Minibinder design against E3 ubiquitin-protein ligase MIB2-like

This site on E3 ubiquitin-protein ligase MIB2-like, from Hexacorallia, mixes aromatic and aliphatic side chains with charged and polar groups across strands and loops. A helical binder has to cover the greasy surfaces without leaving polar groups buried and unpaired.

Target sequence: MYLLGCRVVRGPDWTWGDQDGGEGGVGTIFSTDTFSDGSPLKNQTVVVCWDTGQEAYYRLGLDEKYDLRILDSAPSGVCFEKVICDGCRQNPLLGTRWKCTDCDDYDLCTQCYNNEVHDLDHSFERHDHCKLQRYLKNIPYAYPLCIL

Starting 93-residue binder: SEEEREERRRRFEALARRLDELIREEGDDLLSLDESVQDDLMMIRFFVYQYLANGPEGVDVDEFRRRLEAIEDDLSPELAAVIRELLEIVESS

Computed backbone of the complex, before any changes:
């Protein structure tokens, strides 16, 4: 999963005080831990550079903890060349692609996904990069984006 | 003393590097352990890097100790010894 460049805020398991500059502070994923680049063990942590300038290591799945929420993956520069956002008609779709699994051909950009422009009873796949075969499946639309 | 604190920091950094070397070298053996042991090991590594970034105030020392005590008998003697020395430095900070 390519997380570099994603914008984040503190998540549900946050215990790190005001390292982010206080609740609502925004940061950018600056690096994935070296073990994510071919390590035999899953580390499931990232380095965030907060807009205040402070850097620290945070969990994104390690010990089933989520110190962060992902707000926006579009700054990572990923796009899906043959996909159009059905919410706003963005072409090509920039950033994370949210593909409805209950519809024949329905995709949303992250902004439209968060604006809940589609049937809330449907489920989505989360595709973070057009060249990866790995994606998250069966995400109920009502499920908060930050938990993923 | 100032000089003693600086030497501890250098030692800690060297041990953290050694920790990562051992995890990579023992990778296949570590993958054969229970997933809970692997998770505890990675959480210990997380505490080590929190110490490097934020000093002792960024580390839950009791949780670091508890997780090491839970898994050290499952780890190679060298890996367990490196982590024990890391914990001793954290505890003395």
């Amino acid at each position: 999963m390519y997380l570099l460049g994603c914008r984040v805020v503190r998540g549900p398991d946050w215990t790190w005080g005001d390292q982010d500059g206080g609740e609502g502070g925004v940061g950018t994923i600056f690096s994935t831990d070296t073990f994510s680049d071919g390590s035999p063990l899953k580390n499931q942590t990232v380095v965030v550079c907060w807009d205040t300038g402070q850097e620290a290591y945070y969990r994104l799945g390690l010990d089933e903890k989520y110190d962060l929420r992902i707000l926006d993956s579009a700054p990572s520069g990923v796009c899906f060349e043959k996909v159009i956002c059905d919410g706003c008609r963005q072409n090509p779709l920039l950033g994370t692609r949210w593909k409805c699994t209950d519809c024949d051909d329905y995709d949303l950009c992250t902004q439209c996904y968060n604006n809940e422009v589609h049937d809330l009873d449907h489920s989505f796949e989360r595709h973070d990069h057009c060249k990866l075969q790995r994606y998250l499946k069966n995400i109920p639309y009502a499920y908060p984006l930050c938990i993923l | 003393s100032e000089e003693e604190r600086e030497e501890r920091r250098r030692r800690f950094e060297a041990l953290a590097r050694r920790l990562d070397e051992l995890i990579r070298e023992e990778g296949d053996d570590l993958l054969s352990l229970d997933e809970s042991v692997q998770d505890d090991l990675m959480m210990i590594r997380f505490f080590v890097y929190q110490y490097l970034a934020n000093g002792p105030e960024g580390v839950d020392v009791d949780e670091f100790r508890r997780r090491l005590e839970a898994i050290e008998d499952d780890l190679s003697p060298e890996l367990a010894a490196v982590i024990r020395e890391l914990l001793e430095i954290v505890e003395s900070s």

All structures and outcomes here come from computed models of the complex, not from measurements. Each candidate carries binder mutations made on the template, the best design so far.

1. Aspartate 39 to serine, methionine 43 to leucine and phenylalanine 46 to tyrosine give a candidate expected to be a much weaker binder. In the template's second helix, Phe46 lies against target Trp16, Tyr57, Tyr58, Arg59 and Leu62, Met43 meets target Leu62 and Asp63, and Asp39 grazes target Leu62. The candidate has no reliable placement, so the loss cannot be traced to one mutation.

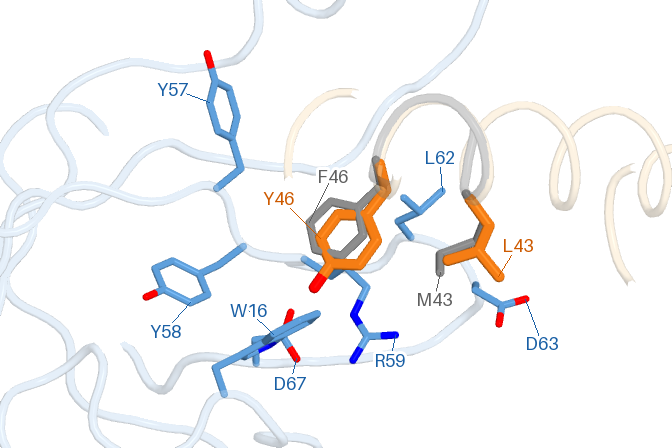
Phenylalanine 46 to tyrosine and methionine 43 to leucine, overlaid on the template's pose near target Trp16, Tyr57 and Leu62, with old side chains gray, new ones orange and target residues blue. Each close-up shows one of several predicted models, with close polar atoms joined by dashes; the text follows the consensus of the predictions, so the two can differ.

2. With aspartate 28 to proline, asparagine 54 to phenylalanine and glycine 58 to asparagine, a stronger binder is expected. Asn54 only brushes target Gln19 and Gln54, whereas Phe54 rests against both and against target Ala56. Binder Asn58 lightly touches target Trp16 and Gln19, and position 28 stays off the interface. The ring's broader coverage may explain the gain, though it is not tested alone. All three mutations enter the template.

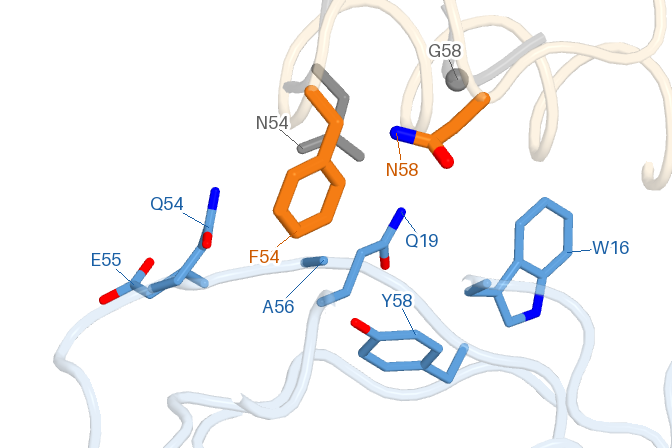
Asparagine 54 to phenylalanine and glycine 58 to asparagine, with target Trp16, Gln19, Gln54 and Ala56.

3. This candidate combines arginine 24 to glutamine, phenylalanine 46 to leucine and arginine 67 to glutamate, and is expected to be a far weaker binder. No dependable complex emerges. Template Arg24 leans on target Phe35, Phe46 fills the patch around target Trp16, and Arg67 forms a salt bridge with target Asp63. Glutamate could turn that attraction into repulsion.

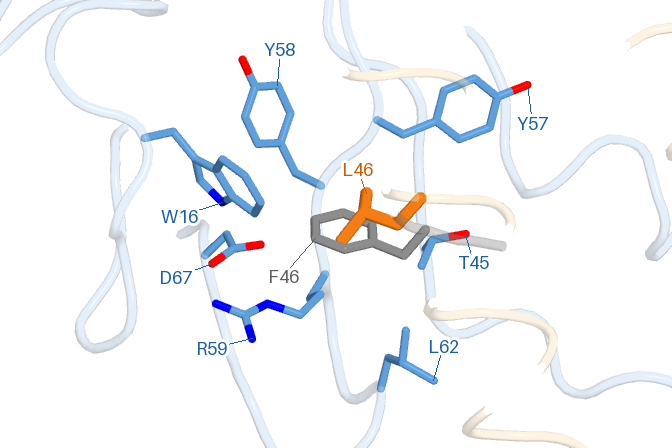
Phenylalanine 46 to leucine, with target Trp16, Tyr57 and Arg59.

4. Leucine 41 to tyrosine is expected to make a much weaker binder. The binder's Leu41 only skims the target's own Leu41, and the candidate cannot be placed with confidence. So slight a contact explains little; the larger ring may disturb the binder's helix packing.

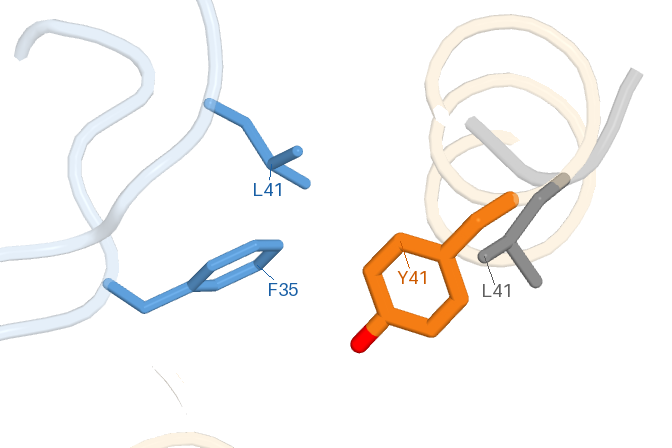
Binder leucine 41 to tyrosine, with target Phe35 and Leu41.

5. Phenylalanine 46 to isoleucine with arginine 67 to valine is predicted to yield a weaker binder. Ile46 keeps target Trp16 and Tyr57 and reaches Thr45, but gives up Tyr58, Arg59 and Leu62. Val67 cannot pair with target Asp63. Either loss could matter, and new packing elsewhere apparently does not compensate.

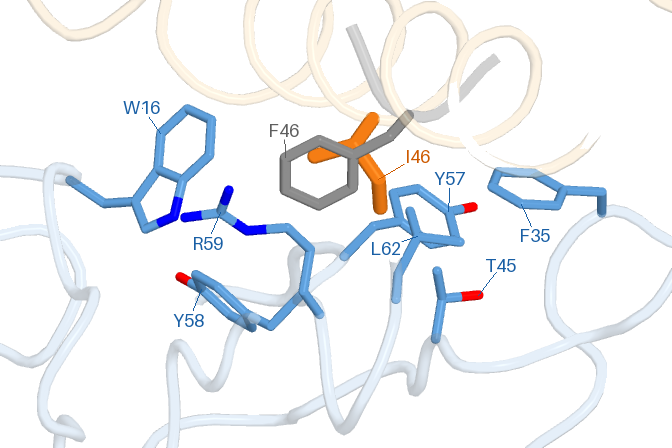
Phenylalanine 46 to isoleucine, with target Trp16, Thr45 and Tyr57.

6. After glutamine 38 to glutamate and arginine 67 to threonine, the expectation is a far weaker binder. The bound arrangement is uncertain. Template Gln38 hardly reaches target Leu41, so removal of the salt bridge to target Asp63 seems the likelier cause, although the added acid may contribute.

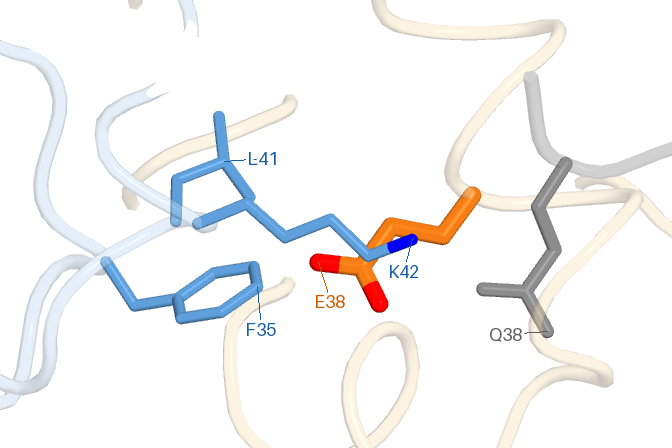
Glutamine 38 to glutamate, with target Phe35, Leu41 and Lys42.

7. Phenylalanine 46 to leucine, on its own, is expected to give a much stronger binder and joins the template. Leu46 retains target Trp16, Tyr57 and Arg59 while releasing Tyr58 and Leu62. Binder Phe47 now meets target Trp16, and binder Asn58 hydrogen-bonds to that tryptophan's backbone. Leucine's shape may let its neighbours settle closer. Candidate 3's loss therefore probably involves its other mutations.

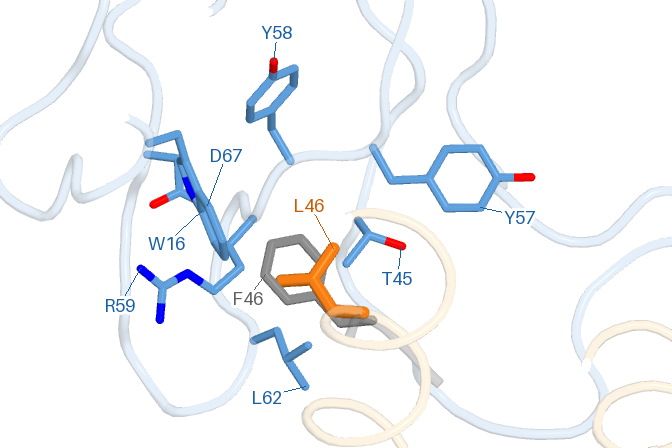
Phenylalanine 46 to leucine, with target Trp16, Tyr57, Arg59 and Leu62.

8. Changing isoleucine 23 to aspartate produces what is expected to be a much weaker binder. Ile23, in the first helix, nestles against target Phe35, Pro40 and Leu41, while Asp23 scarcely reaches Phe35. Binder Asp20, Arg24 and Leu30 also lose contacts with this target loop. A short, charged side chain seems ill suited to so nonpolar a patch.

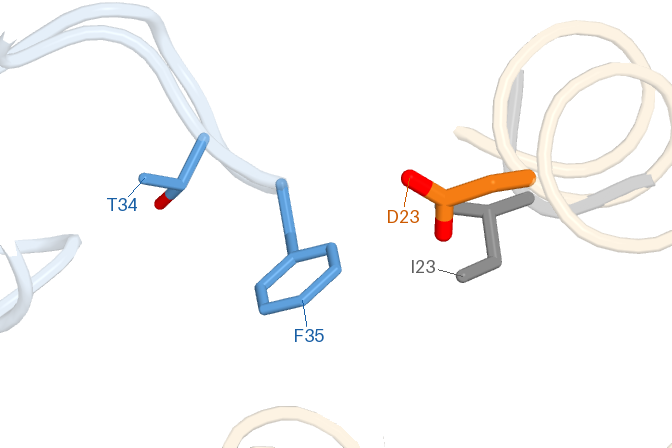
Isoleucine 23 to aspartate, with the old binder overlaid on the new pose beside target Thr34 and Phe35.

9. Serine 32 to alanine leaves predicted binding essentially unchanged. Neither side chain makes lasting contact with the target, and the template keeps serine.

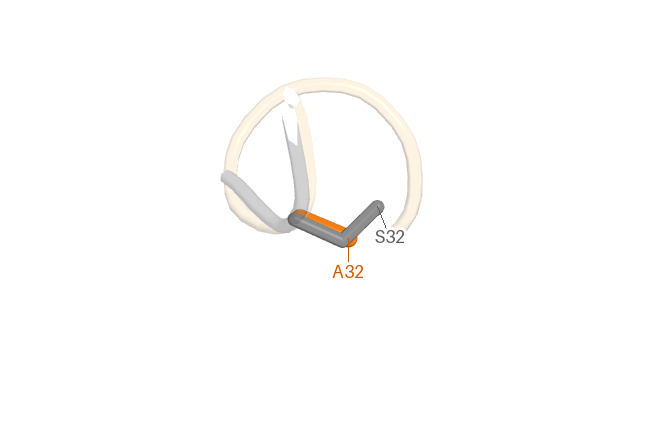
Serine 32 to alanine, with no target residue near enough to draw.

10. The candidate with serine 92 to alanine is expected to be a weaker binder. This fourth-helix position is off the interface in both models. Binder Arg24 loses its hydrogen bond to the backbone of target Gly38, but the contacts do not show why.

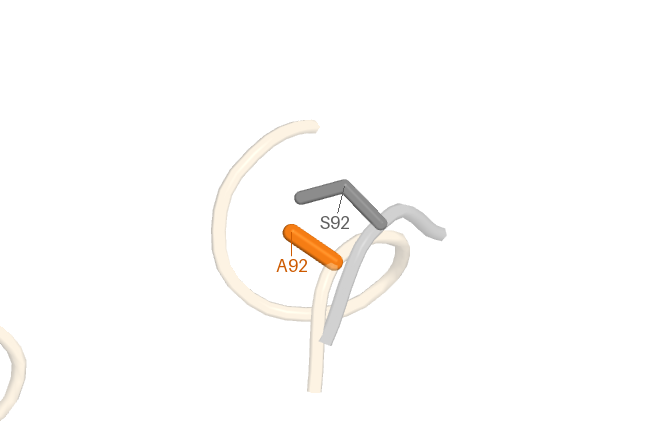
Serine 92 to alanine, with no target residue in drawing range.

11. Aspartate 20 to glutamate, glutamine 50 to phenylalanine and arginine 67 to lysine together are expected to make a far weaker binder. Modelling finds no trustworthy pose. Template Gln50 lies on target Trp16 and hydrogen-bonds to target Gln19 and the Tyr57 backbone, bonds that a phenyl ring cannot make. The other mutations keep their charges but could alter the fit at target Phe35 and Asp63.

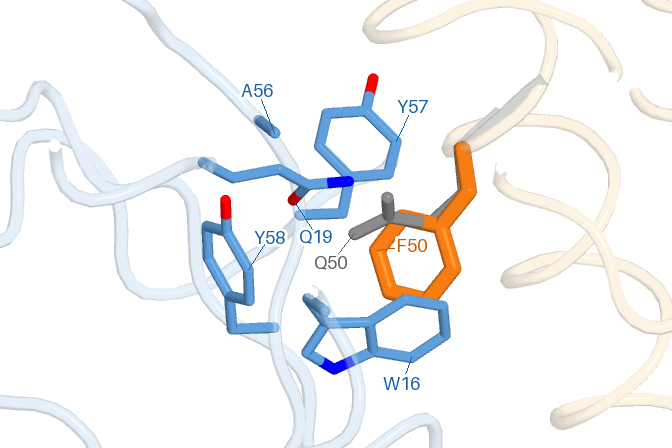
Glutamine 50 to phenylalanine, overlaid on the template's pose near target Trp16, Gln19 and Tyr57.

12. For isoleucine 23 to arginine, asparagine 58 to aspartate and alanine 80 to valine, the prediction is a much weaker binder. Arg23 only grazes target Phe35 and Ser39. Asp58 trades the bond to the target's Trp16 backbone for one to Gln19, and position 80 makes no steady contact. Binder Asp20, Arg24 and Leu30 lose the same contacts as in candidate 8, which casts suspicion on position 23.

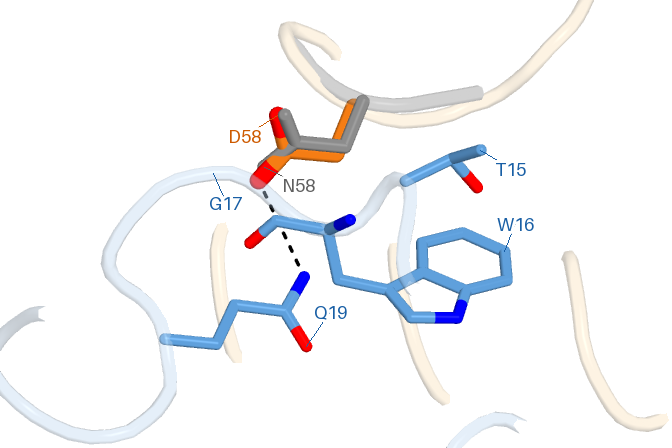
Asparagine 58 to aspartate, with target Trp16 and Gln19.

13. Phenylalanine 47 to tyrosine and aspartate 74 to tyrosine give a candidate expected to be a stronger binder. Tyr47 preserves the ring contact with target Trp16, and position 74 remains off the interface. A salt bridge appears between binder Glu35 and target Lys42, though neither mutation obviously accounts for it. Both are carried into the template.

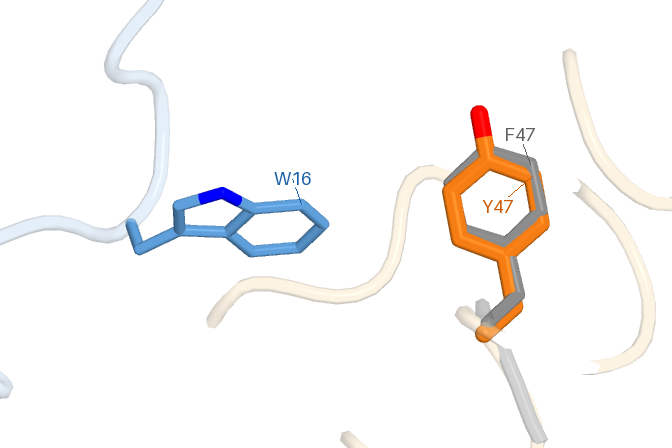
Phenylalanine 47 to tyrosine, with target Trp16.

14. With aspartate 20 to asparagine and glutamine 50 to glutamate, a far weaker binder is expected. The candidate finds no convincing position on the target. Glutamate matches glutamine's shape but lacks its hydrogen-bond donor, which the target's Tyr57 backbone may need. The change at binder position 20, beside target Phe35, could also contribute.

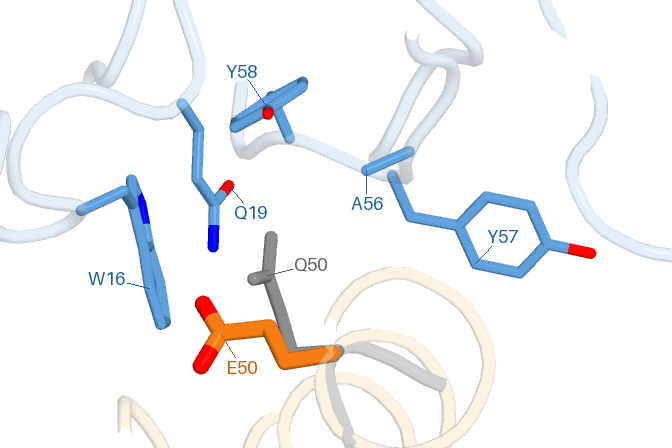
Glutamine 50 to glutamate, overlaid on the template's pose near target Trp16, Gln19 and Tyr57.

15. Leucine 41 to tyrosine paired with glutamine 50 to alanine is expected to give a much weaker binder. Ala50 still touches target Trp16 but loses glutamine's hydrogen bonds, and Tyr41 has no stable target contact. The pose shifts, taking binder Ile23 off target Phe35 and Leu41 and bringing binder Asp20 near the like-charged target Asp37. Since Tyr41 is unfavourable alone, alanine's share is unclear.

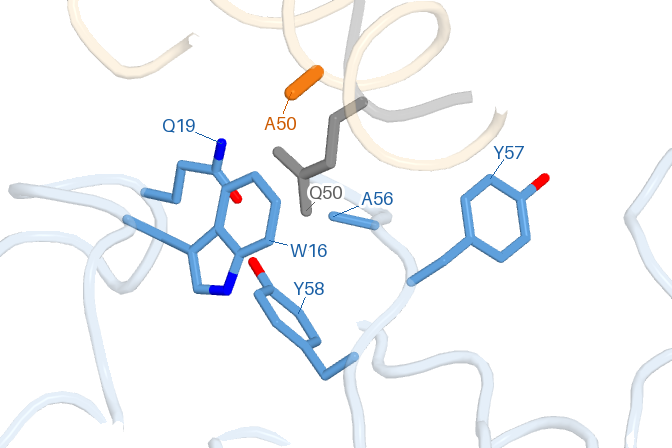
Glutamine 50 to alanine, with target Trp16, Gln19 and Tyr57.

16. This candidate carries leucine 30 to methionine, methionine 42 to tryptophan and leucine 46 to tyrosine, and is expected to be a far weaker binder. Trp42 adds contacts with target Lys42 and Asn43, and Tyr46 hydrogen-bonds to target Trp16 and Asp67. However, binder positions 23 and 30 leave target Leu41, and binder Arg45 and Asn58 lose their bonds to the target backbone. The bulky rings may gain local contacts at the expense of the overall fit.

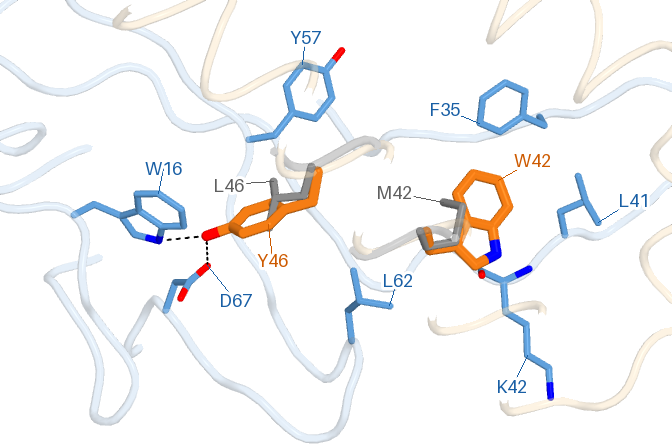
Leucine 46 to tyrosine and methionine 42 to tryptophan, with target Trp16, Phe35, Lys42 and Asp67.

17. From serine 1 to glycine and tyrosine 49 to glutamine, a weaker binder is expected. Position 1 stays off the interface, and Gln49 still meets target Tyr57. Binder Arg45 loses its hydrogen bonds to target Thr34, and binder Glu35 its salt bridge to target Lys42. The tyrosine ring may help hold the second helix in place.

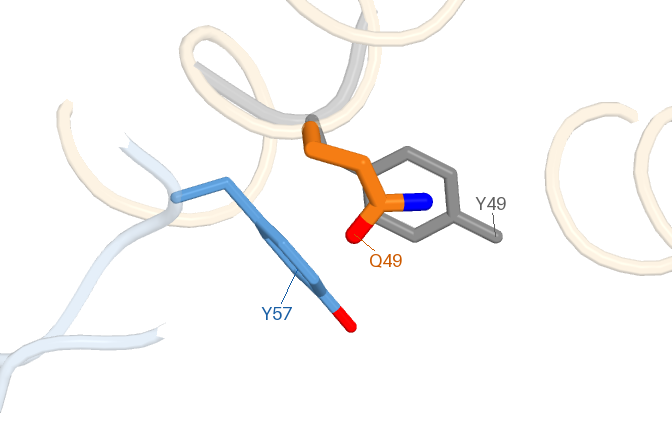
Tyrosine 49 to glutamine, with target Tyr57.

Candidate 13 is the best design overall and is expected to be a much stronger binder than the start. Its new residues are Pro28, Leu46, Tyr47, Phe54, Asn58 and Tyr74.

Final sequence: SEEEREERRRRFEALARRLDELIREEGPDLLSLDESVQDDLMMIRLYVYQYLAFGPENVDVDEFRRRLEAIEDYLSPELAAVIRELLEIVESS

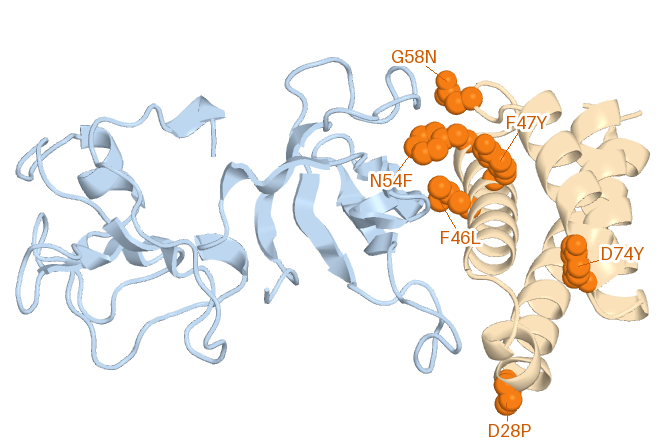
The final complex, with the target pale blue, the binder pale orange and side chains that differ from the start as orange spheres.

The predictions favor a binder that covers two largely nonpolar patches with closely fitted side chains. Around target Phe35 and Leu41, they favor the hydrophobic Ile23, Leu30, Leu31 and Met42. Around target Trp16 and Tyr57, they favor leucine at binder position 46, the only gain isolated to one mutation, with aromatic rings at 47, 49 and 54 supported less directly.

The favored polar contacts link binder Gln50 to target Gln19 and the Tyr57 backbone, binder Asn58 to the target's Trp16 backbone, binder Arg45 to target Thr34, and binder Arg24 to the target's Gly38 backbone. Binder Arg67 and Glu35 pair with target Asp63 and Lys42, respectively. Every candidate replacing Gln50 or Arg67 fares worse, though always alongside other mutations. The predictions argue against charge at binder position 23, tyrosine at 41, and bulky rings at 42 and 46 together, even when those rings add contacts.